Side-chain replacements in a minibinder against a cyanobacterial Mov34/MPN/PAD-1 protein

The target was a Mov34/MPN/PAD-1 family protein from Cyanophyceae, possibly a single domain of it. Its site combined helices, strands and loops, and was approached by an 80-residue helical binder. All structures and binding outcomes below came from computation rather than experiment.

Target sequence: MALHLSAEHLRAIRQHGEQAFPYEGCGILIGELKGADKIVHELWAVANTWDQAENPLADGESSRRRFLIDPADFKRANDHAVRKGLGILGTYHSHPNHAAVPSEFDRQHAFPWGFSCVIVSVREGKAEEVASWVLDEQEQPQREPMQIWEDKSLPSLVARAG

Starting binder: MSSSDSAEELAVILQIFLRFLALHIKHGVRDEEELERVYETALNAVDKISSRFGPDAKDVAEEAKEKVKDIMEKKLKKLR

Structure prediction before any mutation:
Amino acid sequence: MALHLSAEHLRAIRQHGEQAFPYEGCGILIGELKGADKIVHELWAVANTWDQAENPLADGESSRRRFLIDPADFKRANDHAVRKGLGILGTYHSHPNHAAVPSEFDRQHAFPWGFSCVIVSVREGKAEEVASWVLDEQEQPQREPMQIWEDKSLPSLVARAG
Amino acid sequence: MSSSDSAEELAVILQIFLRFLALHIKHGVRDEEELERVYETALNAVDKISSRFGPDAKDVAEEAKEKVKDIMEKKLKKLR
């Protein structure tokens, strides 16, 4: 099982992480499943709402170390994906000055199984590693292989077979 | 959470999960044994997702489990 992204998708994730520094940037991955593979068609950059009032998950950390995606943004993205015959495949977010590895908080709040958690490490404002993670059956994060495609033919032509 | 810790938020999250599950079952599940593992795991996922939202969201969680069952039964018929 691998997550397939275009070079443009990867560049956008990296750029968003740099632009959000020193805060966590975040977004939604939209695409399709083809067998065990996930093929990203669209990225939806969204606001990180962690610092907004009435955050019931608040734990003393700020959006420098946490992210929260508004359910309204999730709903809008899901409705869009369904209209296009697609689905939400996961999320991405950035780690300012930390490795591209899920925190315990990330693990506890990840969508269970099959959903990708893409993390970009941003050190001193510069994007470095990008890694994708999925939870295994014991809810432990496992590195998910990423395939990066330079060719524009990847997502939509192959995706229409279903 | 402000307006987003309601039963409505759980419903959105479960719709996303159910859509992903339906796509996975359509394209990735090939036999009844695998389908049974996916079913058990999907029910556990609904419970795990729902546990964040307390008892006010229990009806939403139960409706999602019924939809999981419907998805599984439709696939099972196709595997026969």
């Amino acid at each position: 099982m691998a997550l397939h992204l275009s070079a443009e998708h990867l560049r956008a994730i990296r750029q968003h992480g740099e632009q959000a520094f020193p805060y966590e940037g975040c977004g939604i991955l939209i695409g399709e499943l083809k067998g065990a593979d996930k093929i990203v068609h669209e990225l939806w950059a969204v606001a990180n709402t962690w610092d907004q009032a009435e955050n019931p998950l608040a734990d003393g950390e700020s959006s420098r170390r946490r992210f929260l995606i508004d359910p309204a943004d999730f709903k809008r993205a899901n409705d869009h994906a369904v209209r296009k015959g697609l689905g939400i495949l996961g999320t991405y977010h950035s780690h300012p000055n930390h490795a591209a590895v899920p925190s315990e908080f990330d693990r506890q709040h990840a969508f269970p199984w099959g959903f990708s958690c893409v993390i970009v490490s941003v050190r001193e404002g510069k994007a470095e590693e990008v890694a994708s993670w999925v939870l295994d059956e014991q809810e432990q994060p496992q590195r998910e292989p990423m395939q990066i495609w330079e060719d524009k033919s990847l997502p939509s032509l192959v995706a229409r077979a279903g | 959470m402000s307006s987003s810790d309601s039963a409505e938020e759980l419903a959105v999250i479960l719709q996303i999960f159910l859509r992903f599950l339906a796509l996975h079952i359509k394209h990735g599940v090939r036999d009844e044994e695998e389908l049974e593992r996916v079913y058990e795991t999907a029910l556990n996922a609904v419970d795990k997702i729902s546990s964040r939202f307390g008892p006010d969201a229990k009806d939403v969680a139960e409706e999602a489990k019924e939809k999981v069952k419907d998805i599984m039964e439709k696939k099972l018929k196709k595997l026969r």

Initially, the binder's first helix lay along a largely hydrophobic target surface including Leu33, Phe74, Ile88, Phe111 and Phe115, while its second helix met the target loop around Pro112 and Trp113. Each variant was built from the working design, the best obtained up to that point. Replacements always refer to the binder.

Grafting F20H, K26E and A42F onto the starting design greatly loosened its predicted grip. No reliable pose emerged. Binder Phe20 had rested against target Leu33, Leu89, Gly114 and Phe115, a patch that probably suited polar histidine less well. The other positions had lacked steady contacts, although changes there could have disturbed the fold.

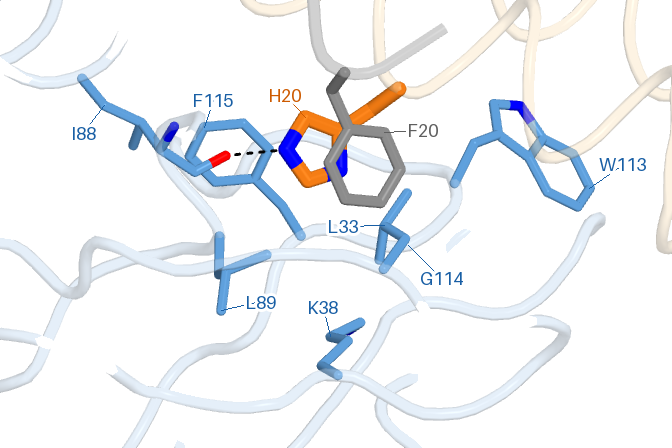
F20H near target Leu33, Leu89 and Phe115, with the old side chain gray, the new one orange and target residues blue. In every panel, a dashed line is a polar contact in that particular model; only those that persist from model to model count as bonds in the text.

The starting binder was next altered by F20N, L23Y, K26Y and R52S. Its modelled grip was thereby much weakened, again without a dependable pose. Asparagine offered little to cover the hydrophobic patch, tyrosine may have been too bulky beside target Leu33, and serine was probably too short to reach target His109 as binder Arg52 had.

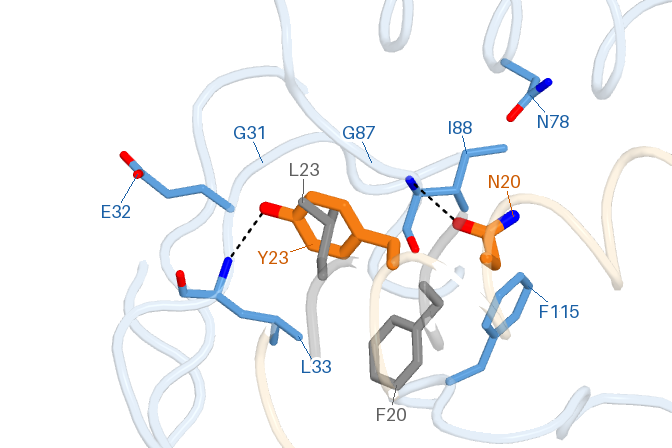
F20N and L23Y near target Leu33, Ile88 and Phe115.

Following S4W, E9T and F20Y, predicted binding was enhanced. Where binder Ser4 had found no steady partner, tryptophan lay against target Pro56, Leu68 and Pro71 and hydrogen-bonded to the Glu54 backbone. Binder Thr9 kept the contact with target Pro71 and added Lys75, while binder Tyr20 hydrogen-bonded to the target backbone at Ile88 and Leu89. The pose shifted, and binder Ser2 and Ser3 gained hydrogen bonds to target Glu54 and Asp70. The added aromatic surface plausibly helped, but no replacement was tested alone. All three were carried into the working design.

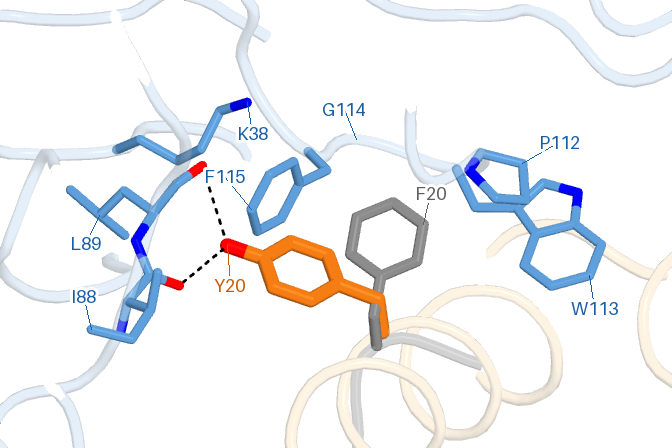
F20Y near target Ile88, Leu89 and Phe115, with the old binder superimposed on the new pose.

With W4E, T41I, R52M and A57L in place, computed binding fell sharply. Glutamate retained none of the tryptophan's contacts, and methionine only grazed target His109, whereas arginine had also reached Pro56 and Leu57. Binder Ile41 still met target Trp113, and position 57 stayed off the interface. The losses at positions 4 and 52 seemed the likeliest causes.

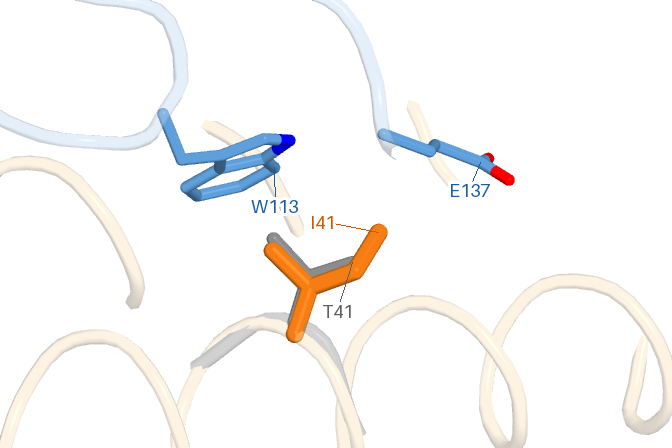
T41I beside target Trp113 and Glu137, with the old binder superimposed on the new pose.

In comparison to the working design, the binder carrying S2N, S3P and I13V showed a large loss of predicted affinity. The serines' hydrogen bonds to target Glu54 and Asp70 disappeared; proline has no donor with which to form one. The shorter valine touched target Phe111 instead of Pro71 and Phe74. Binder Glu8 also lost its salt bridge to target Lys75, suggesting a wider loosening of the N-terminal region.

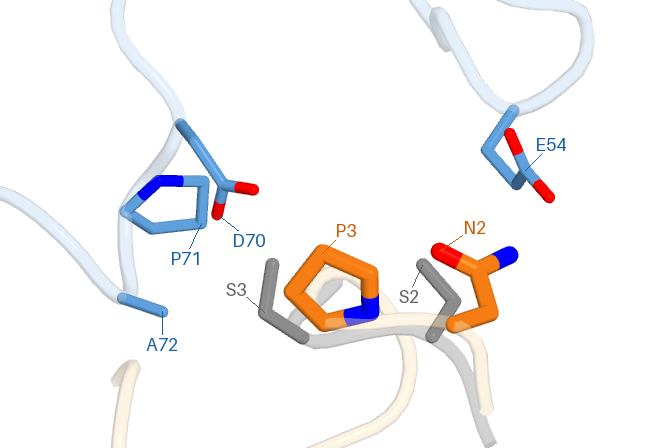
S2N and S3P near target Glu54, Asp70 and Ala72.

S2E, R52L and F53V rendered the binder far less potent in the prediction. Glutamate lost the hydrogen bond to target Glu54 and sat near Asp70, where like charges may have repelled. Leucine kept only target His109 among the arginine's partners, and valine gave up the phenylalanine's contact with target Pro71. Fresh contacts along the first helix in the shifted pose did not appear to compensate.

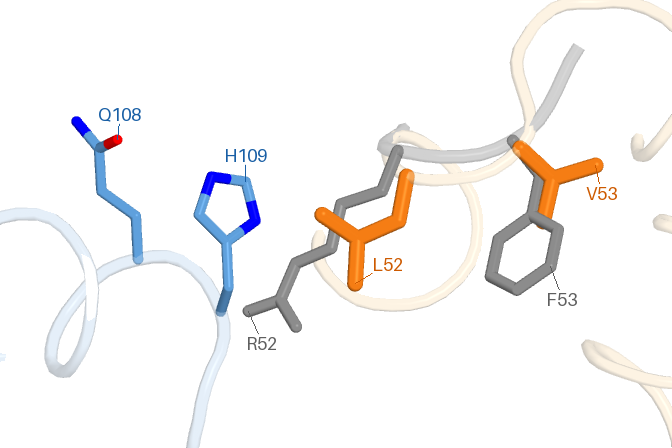
R52L and F53V with target Gln108 and His109, the old binder superimposed on the new pose.

Grafting I16V, F17A, L23T and F53K onto the working design severely loosened its predicted grip. No trustworthy pose remained. Binder Ile16 had contacted target Asn78, Ile88 and Phe111, and binder Phe17 had covered target Phe111, Pro112 and Trp113. Every replacement made a contacting side chain smaller or more polar, probably eroding hydrophobic burial.

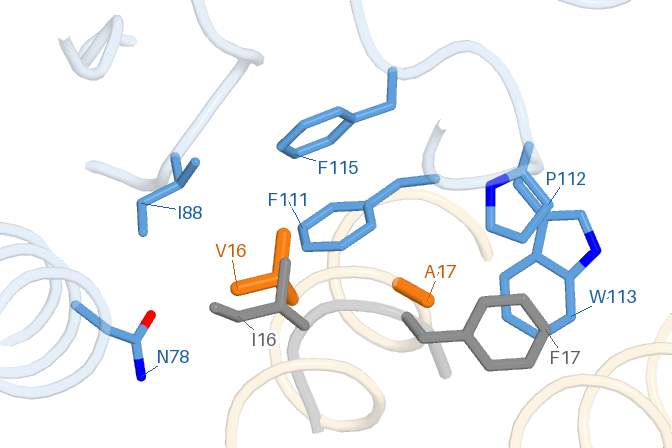
I16V and F17A near target Ile88, Phe111 and Trp113.

The binder was then altered by E8Y, F17S and Y20F. Its computed grip was thereby loosened considerably. Tyrosine stayed against target Lys75 but could not preserve the salt bridge, and serine kept target Trp113 while losing Phe111 and Pro112. In the shifted pose, binder Phe20 lacked the tyrosine's hydrogen bonds but contacted target Lys38, Leu89 and Trp113 alongside Gly114 and Phe115, so it was not obviously responsible.

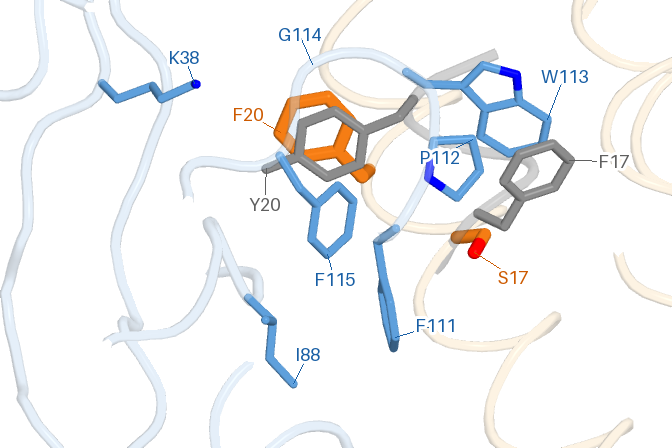
Y20F and F17S near target Lys38, Phe111, Trp113 and Phe115.

Following W4I, V12W and H24K, predicted binding was strongly reduced, and the complex could not be placed with confidence. Isoleucine lacked the broad ring and hydrogen-bond donor of binder Trp4. Tryptophan at position 12 may have crowded target Lys75 and Asn78, while lysine displaced a histidine that had touched target Trp113 and hydrogen-bonded to Glu137.

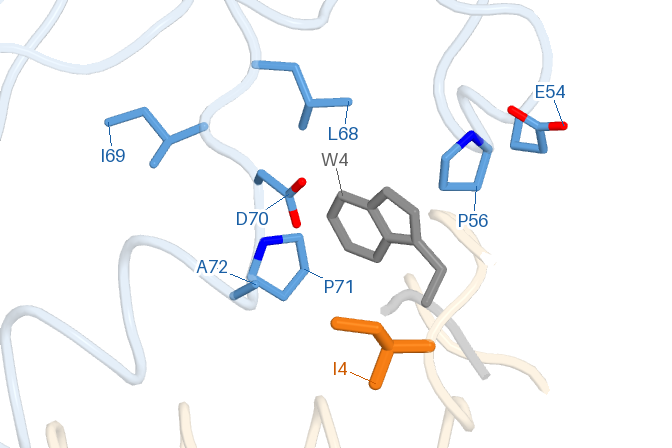
W4I near target Pro56, Leu68 and Pro71.

With E8Q, E34Y, R37N and K48E in place, modelled binding fell steeply, leaving no credible pose. Glutamine removed the charge paired with target Lys75. Glutamate at position 48 could not donate the lysine's hydrogen bond to the target Gln108 backbone, and may have been repelled by Glu139. Any benefit from removing binder Glu34, close to the like-charged target Glu137, was not apparent.

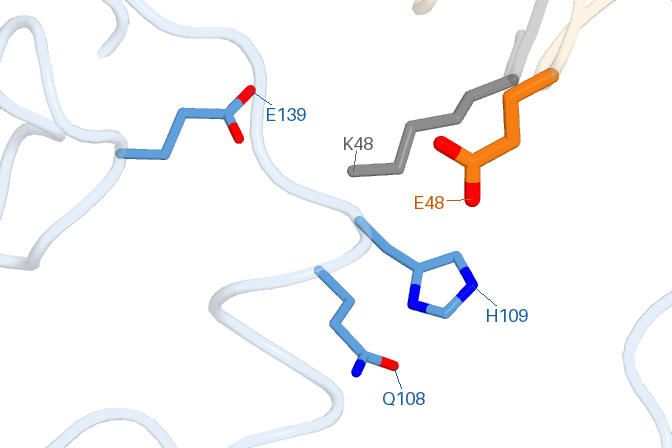
K48E near target Gln108, His109 and Glu139, with the variant superimposed on the earlier pose.

Compared with the working design, the binder carrying S3L, I16P, R19S and V38I showed a large predicted loss of affinity. Leucine could not keep the hydrogen bond to target Asp70. Proline lost contact with target Phe111 and probably strained the first helix. Position 19 had no steady partner before or after, and position 38 remained against target Trp113.

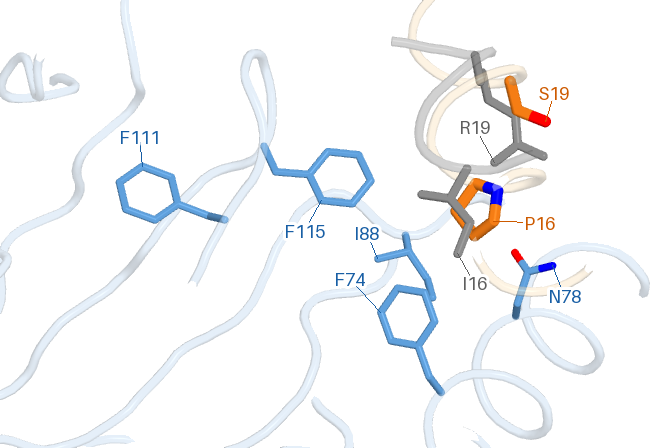
I16P and R19S near target Asn78, Ile88 and Phe111.

I13F, Y20F, K48R and R52W rendered the binder more potent by prediction. Binder Phe13 sat against target Phe74 and Phe111, and binder Phe20 traded backbone hydrogen bonds for broader contact, including target Leu33, Lys38 and Trp113. Arginine kept the lysine's hydrogen bond to the target Gln108 backbone, adding contact with Pro112 and a salt bridge to Glu139. Binder Trp52 lay along target His109 through Pro112 and also bonded to the Gln108 backbone. The pose shifted and the hydrogen bonds of binder Ser2 and Ser3 to target Glu54 and Asp70 were lost, suggesting that fuller packing outweighed them. The four replacements, whose individual contributions were unresolved, entered the working design together.

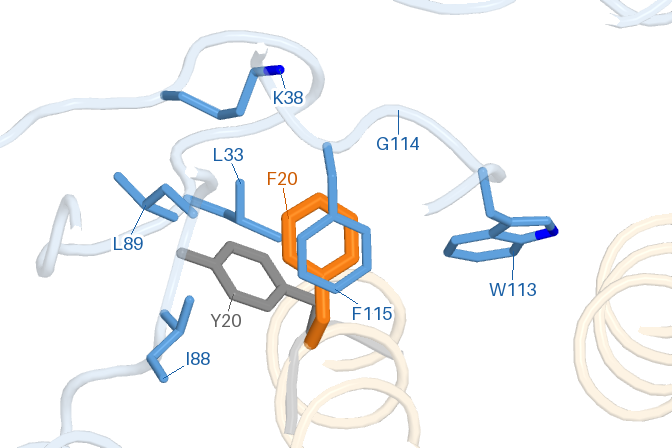
Y20F near target Leu33, Lys38, Leu89 and Trp113, with the old binder superimposed on the new pose.

Grafting L23K, H24F and N44K onto this working design greatly loosened its predicted grip. Lysine only brushed target Leu33 and Gly85, putting a charge where leucine had made a hydrophobic contact. Binder Arg19 also lost its hydrogen bond to the target Gly85 backbone. Binder Phe24 still met target Trp113 and position 44 remained unengaged, making L23K the most plausible cause.

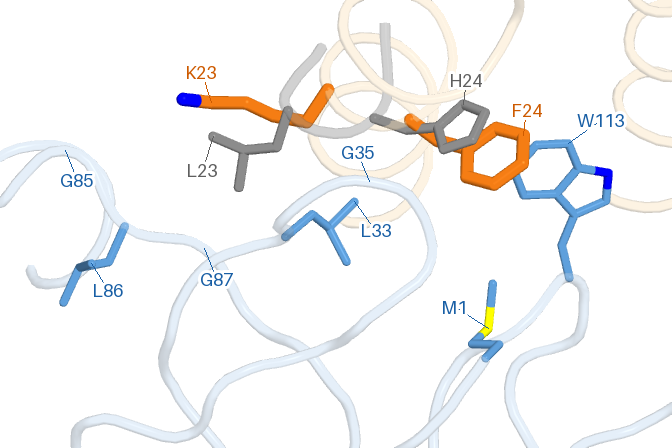
H24F and L23K near target Leu33, Gly85 and Trp113.

The binder was altered by W4E, F13L, I25V and A45G. Its expected grip was thereby loosened. Glutamate abandoned the tryptophan's contacts with target Pro56, Leu57, Leu68 and Pro71, whereas leucine retained target Phe74 and Phe111. Glycine lost the alanine's contact with target Trp113 and may have destabilized the second helix. Position 25 stayed off the interface.

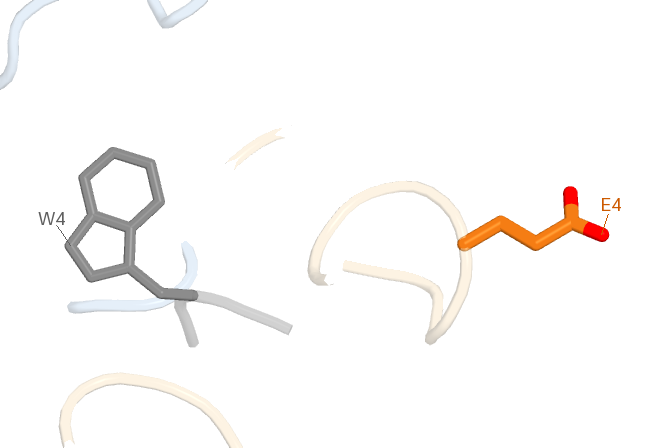
W4E, with the old binder superimposed on the new pose and no target residue close enough to be drawn.

Following T9E, R19Q and G28N, predicted binding was much reduced. Binder Arg19 had lain against target Val82 and hydrogen-bonded to the backbone of Gly85 and Leu86; the shorter glutamine merely skimmed target Leu33. Binder Glu9 still touched target Pro71, and position 28 remained marginal. Loss of the arginine's anchorage may have contributed to the accompanying shift in pose.

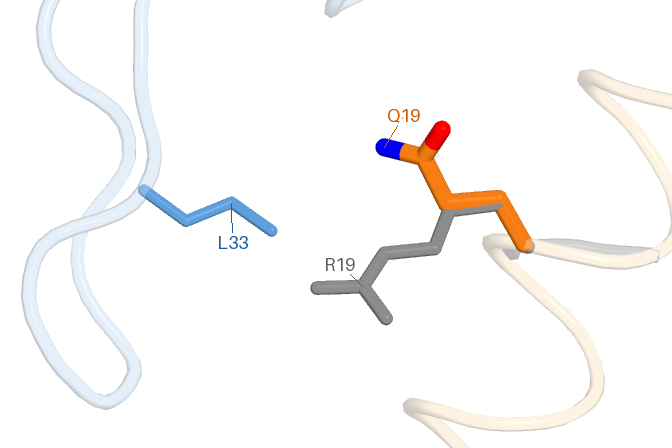
R19Q near target Leu33, with the old binder superimposed on the new pose.

The best design overall carried S4W, E9T, I13F, K48R and R52W, with position 20 returned to phenylalanine. Its interface was modelled with confidence, and it was predicted to bind far better than the start.

Final binder: MSSWDSAETLAVFLQIFLRFLALHIKHGVRDEEELERVYETALNAVDRISSWFGPDAKDVAEEAKEKVKDIMEKKLKKLR

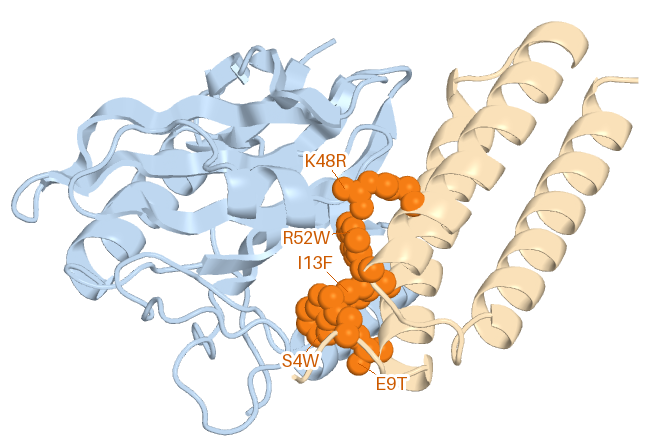
The final complex, with the target pale blue, the binder pale orange and side chains differing from the start shown as orange spheres.

Although replacements were only tested in groups, the predictions favored a hydrophobic first helix: binder Phe13 and Ile16 against target Phe74 and Phe111, Phe17 against target Trp113, phenylalanine or tyrosine at position 20 beside target Leu89 and Phe115, and Leu23 against target Leu33. They also favored broad aromatic rings at the edges, with binder Trp4 over target Pro56, Leu68 and Pro71, and binder Trp52 along target His109 through Pro112. Long, positively charged donors suited binder position 19, facing the target Gly85 and Leu86 backbone, and position 48, facing target Gln108 and Glu139. The modelled losses argued against smaller or more polar residues on the hydrophobic face, proline or glycine within the contacting helices, and acidic side chains at binder positions 4 and 48.